Scientist: The most distinctive residue at this site is the histidine that opens the conserved Fic motif. The target is a Fic/DOC family protein from Cytophagales, possibly a single domain: MTPAGNHNEVLPNLLGLKSAEEIGLAEFDGFLRAEIYLTERLTNRTKFNTAYILKLHKLSLAHLYAFAGKYRDVNISKGGFPFASARFLPETMKAFEEEILAALPNSYADKNSLIKDVASVHGEFLFIHPFREGNGRTARVLANLMAI

The starting design is a minibinder that meets it mainly with two helices: GKRRRSERKYSQKEKKQLIEILIEEYKEFKEEVKKGIPRIRRRYERNFPDNSDDDDDEEEEELEEILFFLDKQLKLMEEVLRAQIKLILEADQ

Folding the sequences together gives this model.
């Protein structure tokens, strides 16, 4: 019941929702539906590349935001840590794909190897923070899909 | 920069900032699930009133699948967080 979250900092949205609570529920529902959809279509040939990440973000948020499936065009930071420059996001995400995502194996012999790769992907994605909103939820759904 | 993205080194200050980001993200996820479960239950109760045994079994099974799914994700993210912190703290050793 803390009043600490009394900011009027909701982004414009396609549904006209005006409270953070309503928007949060719509985001939660969108990501849950997208994860179920993608889980049902997962195969051992699925590639977790940047196109997949953009698809995941779009499936999750297209009902709510026009920017769904698109990298942000503004710079953002958290706790003094500047996330990747918006101007160079396409290059940054390409490097992430080439250096980390493309190296992922199709299967894992043991859980420790899987968790280590998931941790690398999840952490690096969060440190890039490529979307205007939904970075945390996208990272979590991607991690879960990798771990199936 | 001549370093590839995967080989970037972080200062001690940056390591602390990154760990804080990861911990806060995990805490936010836990709170979201905690708040979301009662709303998911209410949605299923509203949309699937208790007036048929066949319908009730199907609806309850779907709800339980969603709850199991969310619990699995919470457990996975806790393991991932521990591995991430270890990787950051052990960088450059």
């Amino acid at each position: 019941m803390t009043p600490a979250g009394n900011h009027n900092e909701v982004l414009p949205n396609l549904l006209g929702l005006k409270s953070a609570e309503e928007i949060g529920l719509a985001e939660f529902d969108g990501f849950l539906r997208a994860e179920i959809y993608l889980t049902e279509r997962l195969t051992n040939r699925t590639k977790f590349n940047t196109a997949y990440i953009l698809k995941l973000h779009k499936l999750s948020l297209a009902h709510l935001y026009a920017f769904a499936g698109k990298y942000r065009d503004v710079n953002i930071s958290k706790g003094g840590f500047p996330f990747a420059s918006a101007r160079f996001l396409p290059e940054t995400m390409k490097a992430f794909e080439e250096e980390i995502l493309a190296a992922l194996p199709n299967s894992y012999a043991d859980k420790n190897s899987l968790i280590k790769d998931v941790a690398s992907v999840h952490g690096e994605f969060l440190f890039i923070h490529p979307f205007r909103e939904g970075n945390g939820r996208t990272a979590r759904v991607l991690a879960n899909l990798m771990a199936i | 920069g001549k370093r590839r993205r995967s080989e970037r080194k972080y200062s001690q200050k940056e390591k602390k900032q990154l760990i804080e980001i990861l911990i806060e993200e995990y805490k936010e996820f836990k709170e979201e699930v905690k708040k979301g479960i009662p709303r998911i239950r209410r949605r299923y109760e509203r949309n699937f009133p208790d007036n048929s045994d066949d319908d009730d079994d199907e609806e309850e099974e779907e709800l339980e699948e969603i709850l199991f799914f969310l619990d699995k994700q919470l457990k996975l993210m806790e393991e991932v967080l521990r591995a991430q912190i270890k990787l950051i703290l052990e960088a450059d050793q």

Colleague: That is the target's His129. All structures and binding effects here are computed estimates, which experiments would have to confirm.

Scientist: The changes are all in the binder, and the contact partners all in the target. Take serine in place of Arg4, isoleucine in place of Arg5 and isoleucine in place of Tyr10. In this loop, both arginines touch target Glu99, Arg5 pairs with Glu124, and Tyr10 grazes Phe127.

Colleague: It ranks about the same, so the start remains the current lead. Ile5 rests on Phe127, while binder Arg8 takes over the salt bridge to Glu124, perhaps compensating.

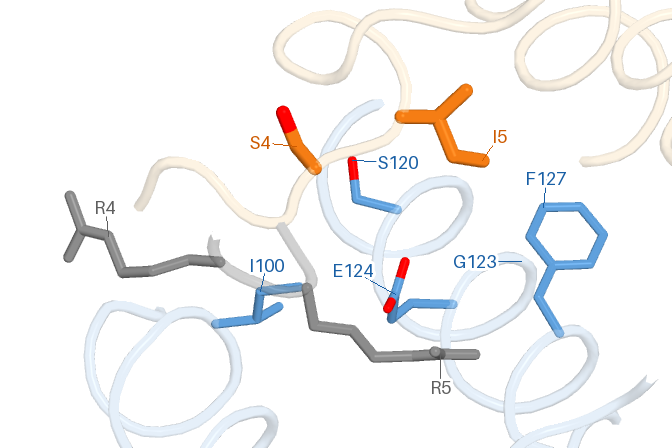
Isoleucine in place of Arg5 and serine in place of Arg4 near target Glu124 and Phe127, with old side chains gray, new ones orange and target residues blue. The close-ups each come from a single predicted structure, whose polar contacts are dashed; the text follows the consensus of the predictions, so the two can differ.

Scientist: What about glutamate in place of Arg5, valine in place of Ile21 and serine in place of Glu28? In the first helix, Ile21 touches target Lys78, Phe81 and Phe83, and Glu28 pairs with Lys78.

Colleague: This ranks worse. Glu5 and Ser28 make no lasting contact, and Val21 reaches only Phe81. The shorter valine may underfill that aromatic patch.

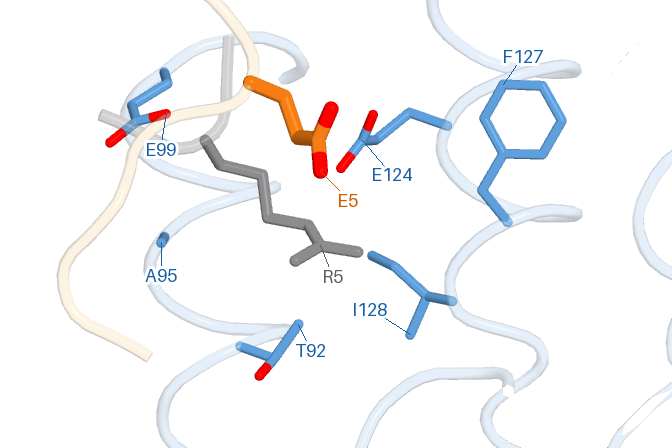
Glutamate in place of Arg5, with target Glu99, Glu124 and Ile128.

Scientist: In the second helix, consider arginine in place of Gln73, arginine in place of Leu87 and alanine in place of Ile88. Gln73 hydrogen-bonds to target Glu35, Leu87 skims Lys116, and Ile88 touches Phe127.

Colleague: The modelled interface deteriorates sharply. Arg73 forms a salt bridge with Glu35, but Ala88 and binder Leu18 both lose Phe127. That lost nonpolar contact may matter, as may added positive charge near target Arg140 and Lys116.

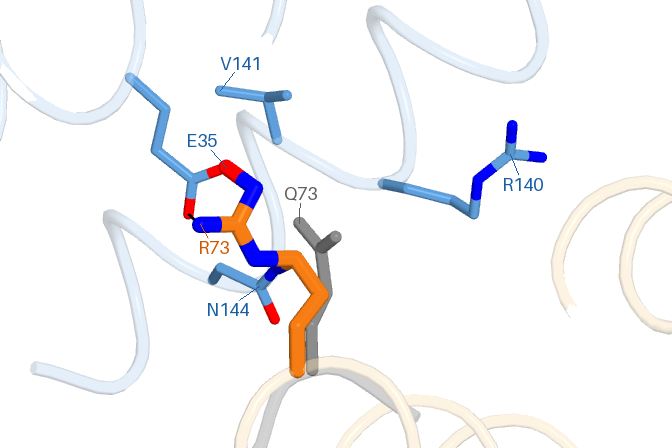
Arginine in place of Gln73, with target Glu35, Arg140 and Asn144.

Scientist: Suppose we have glutamate in place of Arg5, isoleucine in place of Glu28 and isoleucine in place of Arg43? The old residues pair with target Glu124, Lys78 and Asp29, respectively.

Colleague: The ranking holds level. None of the replacements keeps a contact, so these salt bridges look dispensable. That casts suspicion on Val21 in the earlier design with Glu5.

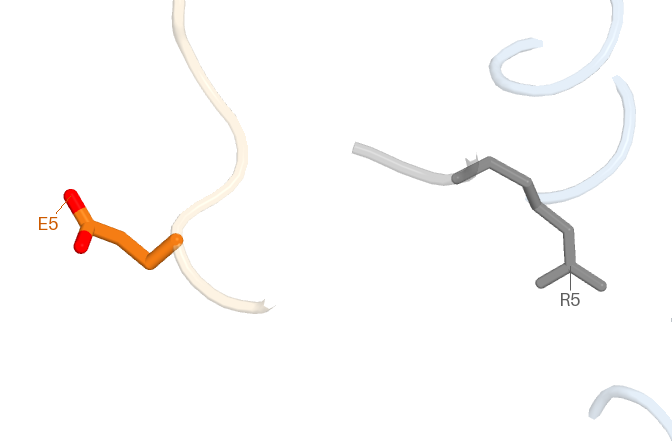
Glutamate in place of Arg5, with no target residue near enough to show.

Scientist: And phenylalanine in place of Ile21, methionine in place of Ala83 and glutamate in place of Gln84? Ile21 sits at the aromatic patch, Ala83 hardly reaches target Ile115 and Ala119, and Gln84 hydrogen-bonds to Ala119's backbone and His122.

Colleague: This ranks better and becomes the current lead, carrying all three forward. Phe21 meets Lys78, Phe83 and Leu126, and Met83 lies along Ile115, Lys116 and Ala119. Glu84 hydrogen-bonds to His122 and Gly123's backbone. Fuller nonpolar packing plausibly helps, though no change is isolated.

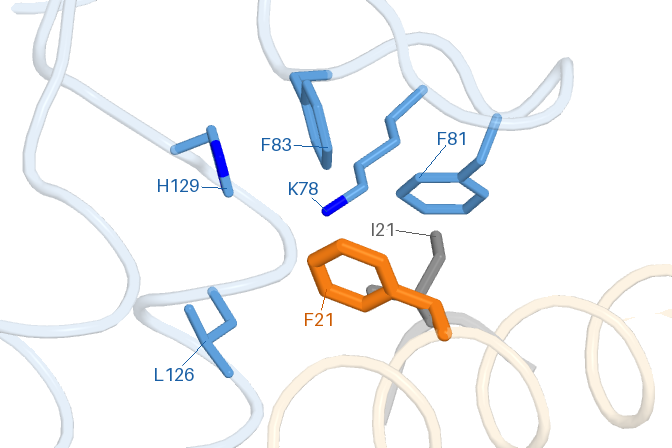
Phenylalanine in place of Ile21, among target Lys78, Phe81, Phe83, Leu126 and His129.

Scientist: How about isoleucine in place of Arg5, leucine in place of Glu79 and valine in place of Ile88? Arg5 now touches target Glu99, Glu79 pairs with Lys111, and Ile88 only brushes Phe127.

Colleague: The modelled interface is essentially unchanged. Ile5 finds Gly123 and Phe127, Leu79 gives up the salt bridge, and Val88 loses touch. These contacts seem peripheral.

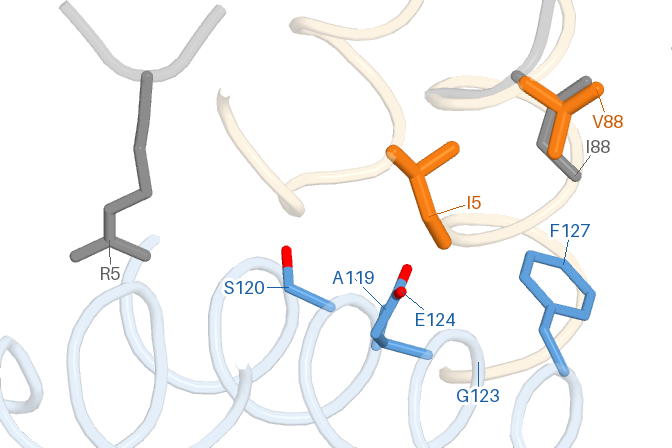
Isoleucine in place of Arg5 and valine in place of Ile88, near target Gly123 and Phe127.

Scientist: Now take leucine in place of Glu32, phenylalanine in place of Met83 and arginine in place of Glu84. Glu32 pairs with target Arg137 and Arg140, Met83 covers Ile115, and Glu84 bonds to His122.

Colleague: It is expected to be a much weaker binder. The prediction cannot place it reliably, so there are no contacts to read. Lost charge pairing, a rigid ring and a charge reversal could each contribute.

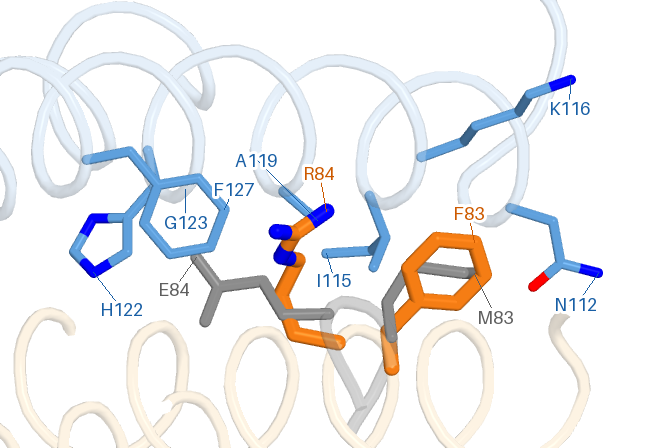
Phenylalanine in place of Met83 and arginine in place of Glu84, with target Ile115, Ala119 and His122.

Scientist: What happens with tyrosine in place of Arg8, isoleucine in place of Arg39 and threonine in place of Met77? Arg8 has no regular partner, Arg39 touches target Leu25, and Met77 spans His122, Arg140 and Ala143.

Colleague: That design ranks worse. Tyr8 stays free and Ile39 keeps Leu25, but Thr77 only grazes Arg140. Threonine is probably too short for the space methionine fills.

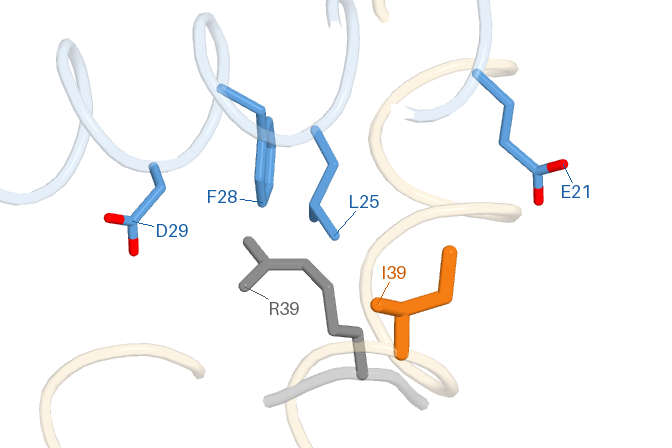
Isoleucine in place of Arg39, with target Leu25, Phe28 and Asp29.

Scientist: Consider alanine in place of Leu76, asparagine in place of Glu79 and lysine in place of Glu84. Leu76 lies against target Asn144 and Ala147, while the glutamates engage Lys111 and His122.

Colleague: It ranks far worse, with no trustworthy binding arrangement. Both designs with a positive residue at binder position 84 behave this way, suggesting that His122 prefers a hydrogen-bond acceptor. Lost packing from Leu76 could also contribute.

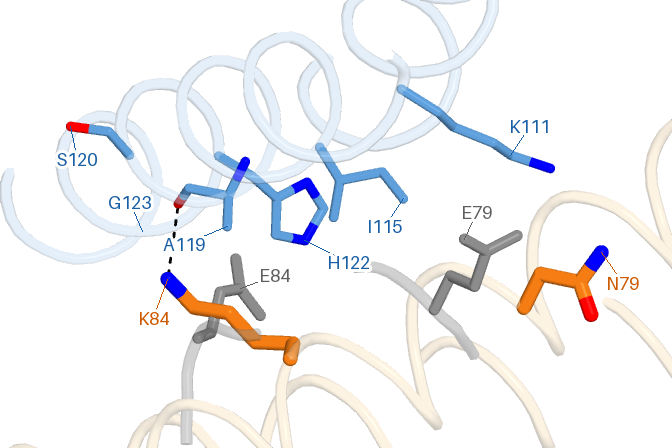
Lysine in place of Glu84 and asparagine in place of Glu79, near target Lys111 and His122.

Scientist: And lysine in place of Leu22, aspartate in place of Glu25 and isoleucine in place of Leu70? The old residues meet target Phe127, Lys78 and Phe28, respectively.

Colleague: Here the modelled interface deteriorates greatly. Lys22 hydrogen-bonds to Gly123's backbone, Asp25 pairs with Arg140, and Ile70 keeps Phe28. The new polar contacts may not repay the cost of putting lysine's charge on a nonpolar surface.

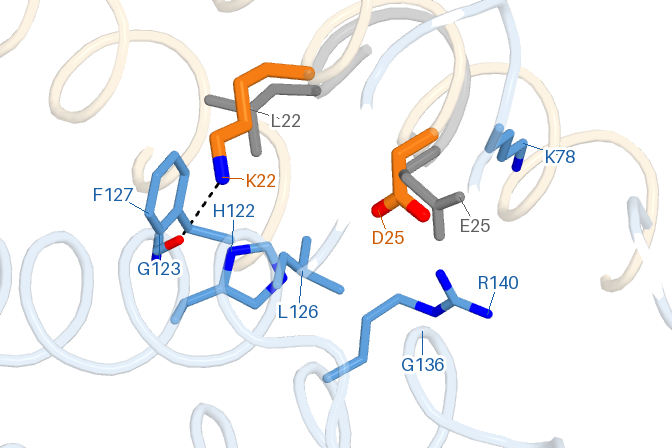
Aspartate in place of Glu25 and lysine in place of Leu22, with target Gly123, Phe127 and Arg140.

Scientist: What about methionine in place of Arg8, methionine in place of Glu28 and leucine in place of Met83? Arg8 is unengaged, Glu28 pairs with target Lys78, and Met83 touches Ile115, Lys116 and Ala119.

Colleague: A weaker binder is expected. Neither new methionine engages. Leu83 keeps the same partners, but binder Glu84 loses its packing against His122, and Leu87 loses Lys116. Branched leucine may seat this stretch less well.

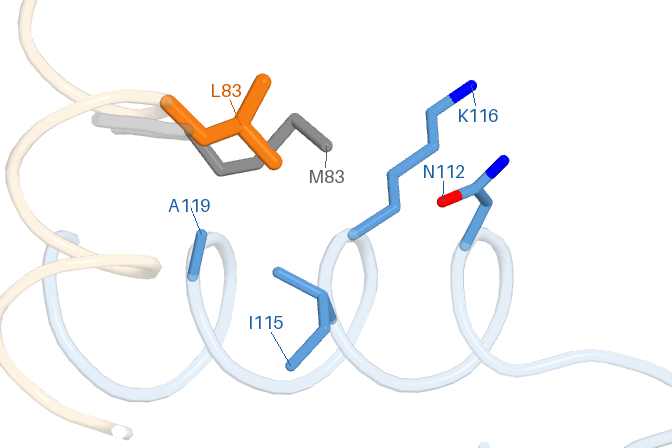
Leucine in place of Met83, beside target Ile115, Lys116 and Ala119.

Scientist: Take leucine in place of Phe21, valine in place of Phe29 and phenylalanine in place of Leu76. Phe21 occupies the aromatic patch, Phe29 leans on target Arg140, and Leu76 touches Asn144 and Ala147.

Colleague: It ranks level with the current lead. Leu21 reaches Phe81, Phe83 and Phe127, Val29 meets Gly136 and Arg140, and Phe76 meets Val118 and Ala147. These positions apparently accept several nonpolar shapes.

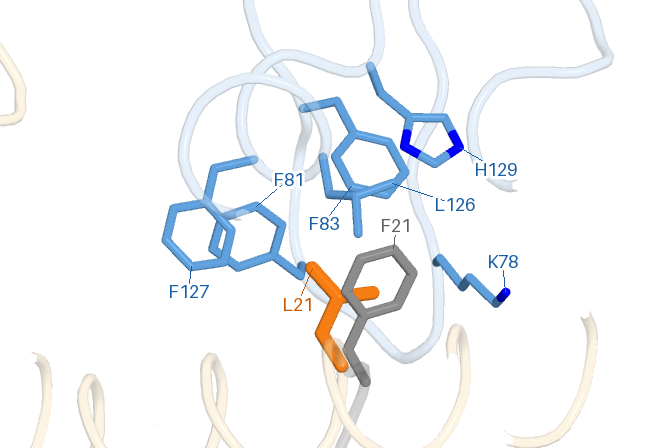
Leucine in place of Phe21, among target Phe81, Phe83 and Phe127.

Scientist: Suppose it is aspartate in place of Arg5, tryptophan in place of Leu22 and phenylalanine in place of Val33? Arg5 touches target Glu99, Leu22 rests on Phe127, and Val33 just reaches Phe28.

Colleague: The design ranks much worse. Asp5 and Phe33 find no stable partner, and Trp22 shifts to Gly123 and Leu126. Tryptophan may be too bulky there, though the other changes are not cleared.

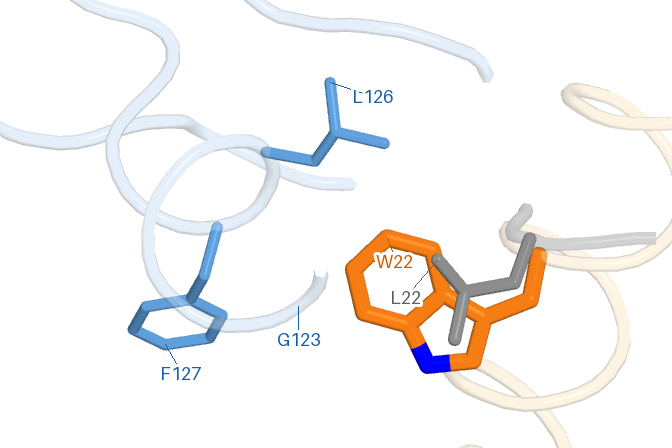
Tryptophan in place of Leu22, with target Gly123, Leu126 and Phe127.

Scientist: How about glutamate in place of Ile40, methionine in place of Phe69 and methionine in place of Glu79? The old residues contact target Phe28, Ile36 and Lys111, respectively.

Colleague: The ranking hardly moves. Met69 touches Glu35 and Ile36, and Met79 lies along Lys111. Glu40 sits near the like-charged Asp29, and the contacts do not explain why that is tolerated.

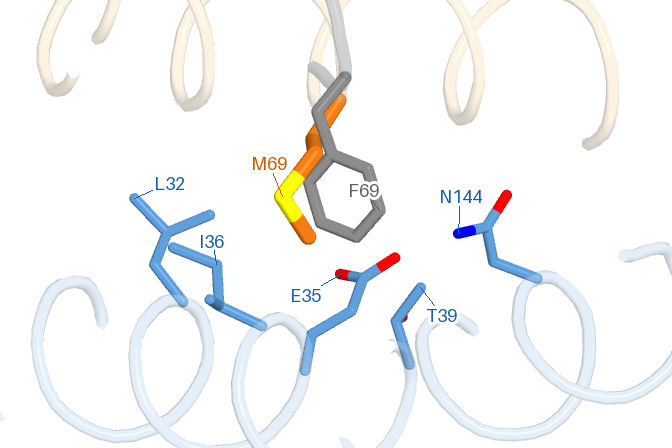
Methionine in place of Phe69, with target Leu32, Glu35 and Ile36.

Scientist: And alanine in place of Arg5, phenylalanine in place of Leu18 and methionine in place of Arg39? Leu18 touches target Phe81 and Phe127, while the arginines touch Glu99 and Leu25.

Colleague: Its expected binding is about the same. Ala5 contributes little and Met39 keeps Leu25. Phe18 adds Gly123 and Leu126, but binder Leu22 loses Phe127, so the ring may merely redistribute packing.

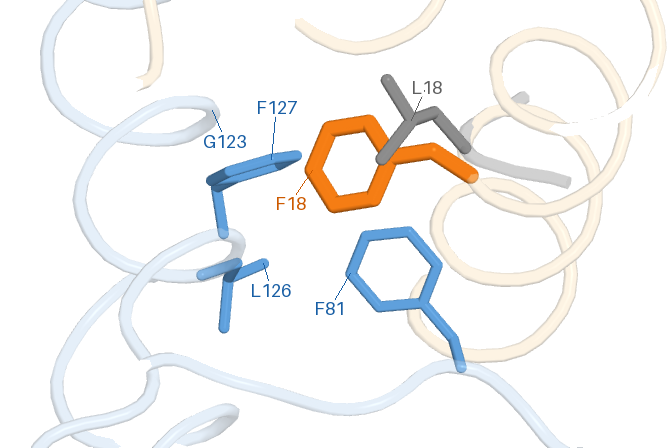
Phenylalanine in place of Leu18, with target Phe81, Leu126 and Phe127.

Scientist: Consider asparagine in place of Gln17, alanine in place of Leu18 and tyrosine in place of Phe29. Gln17 skims the target loop around Gly80, Leu18 bridges Phe81 and Phe127, and Phe29 touches Arg140.

Colleague: The modelled interface holds steady. Asn17 stays marginal, Ala18 keeps Phe127, and Tyr29 keeps Arg140. Binder Phe21 picks up Phe81, possibly covering for the small alanine.

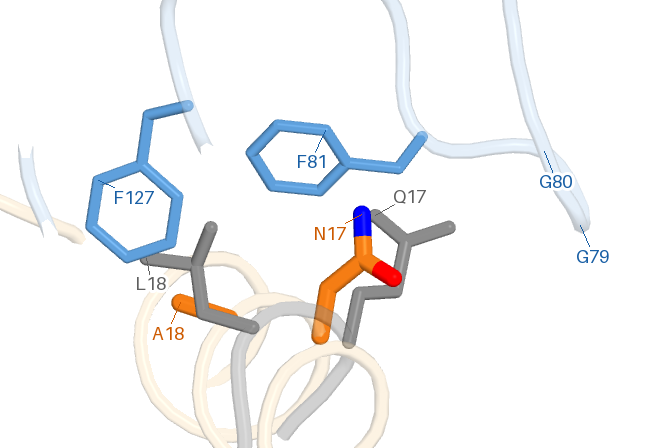
Alanine in place of Leu18 and asparagine in place of Gln17, near target Gly80, Phe81 and Phe127.

Scientist: What about lysine in place of Arg3, leucine in place of Val33 and histidine in place of Arg39? Arg3 has no fixed partner, Val33 grazes target Phe28, and Arg39 touches Leu25.

Colleague: The modelled interface improves, and this becomes the current lead with all three changes. Lys3 stays free, Leu33 settles against Phe28, and His39 keeps Leu25 while hydrogen-bonding to Asp29. Leucine's longer reach and the new bond probably help, though their shares are unknown.

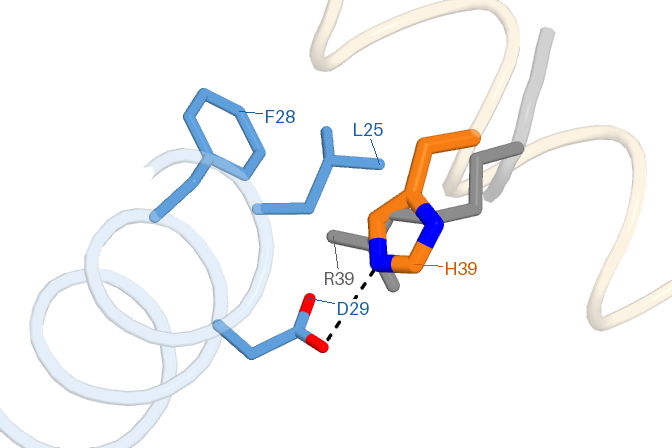
Histidine in place of Arg39, with target Leu25, Phe28 and Asp29.

Scientist: Take phenylalanine in place of Leu22, leucine in place of Ile66 and glutamate in place of Phe68. Leu22 touches target Phe127, Ile66 touches Leu32, and Phe68 makes no consistent contact.

Colleague: It ranks about the same, and the current lead stays. Leu66 keeps Leu32, and Glu68 remains free. Phe22 moves to Gly123 and Leu126, as tryptophan does, so leaving Phe127 cannot alone explain that earlier drop.

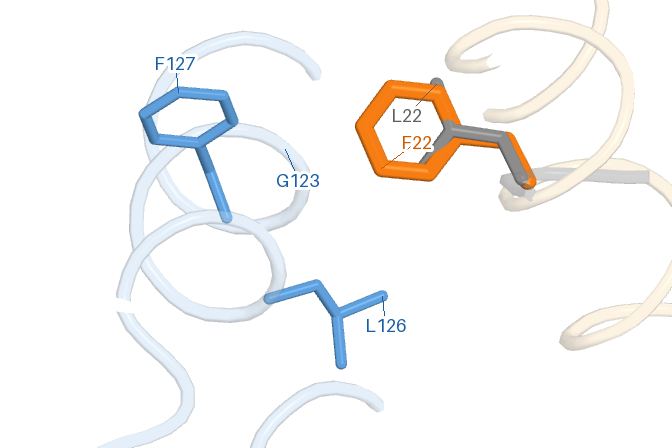
Phenylalanine in place of Leu22, beside target Gly123, Leu126 and Phe127.

Scientist: Which design is best overall?

Colleague: The one with Lys3, Phe21, Leu33, His39, Met83 and Glu84. It ranks better than the start, and its interface is predicted with confidence: GKKRRSERKYSQKEKKQLIEFLIEEYKEFKEELKKGIPHIRRRYERNFPDNSDDDDDEEEEELEEILFFLDKQLKLMEEVLRMEIKLILEADQ

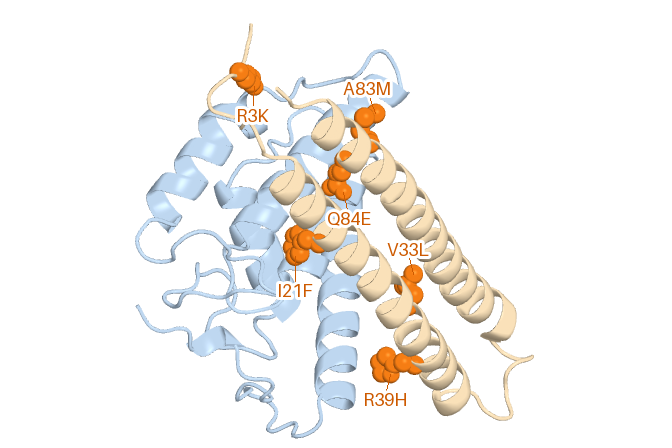
The final complex, with the target pale blue, the binder pale orange and the changed side chains as orange spheres.

Scientist: So what does this target want from a binder?

Colleague: Since the changes come in groups, each preference is an inference. The predictions favor nonpolar coverage of target Phe81, Phe83, Leu126 and Phe127, with phenylalanine or leucine at binder positions 21 and 22. They favor methionine at 77, between target His122 and Arg140, and at 83, over Ile115. Leucine at 33 suits target Phe28.

Among the binder's polar residues, they favor an acceptor such as Glu84 facing His122, His39 facing Asp29, and keeping Glu32 beside Arg137 and Arg140. The early loop and the salt bridges from binder positions 28, 43 and 79 look negotiable. The predictions argue against positive charge at 84, lysine or tryptophan at 22, and short side chains such as valine at 21 or threonine at 77.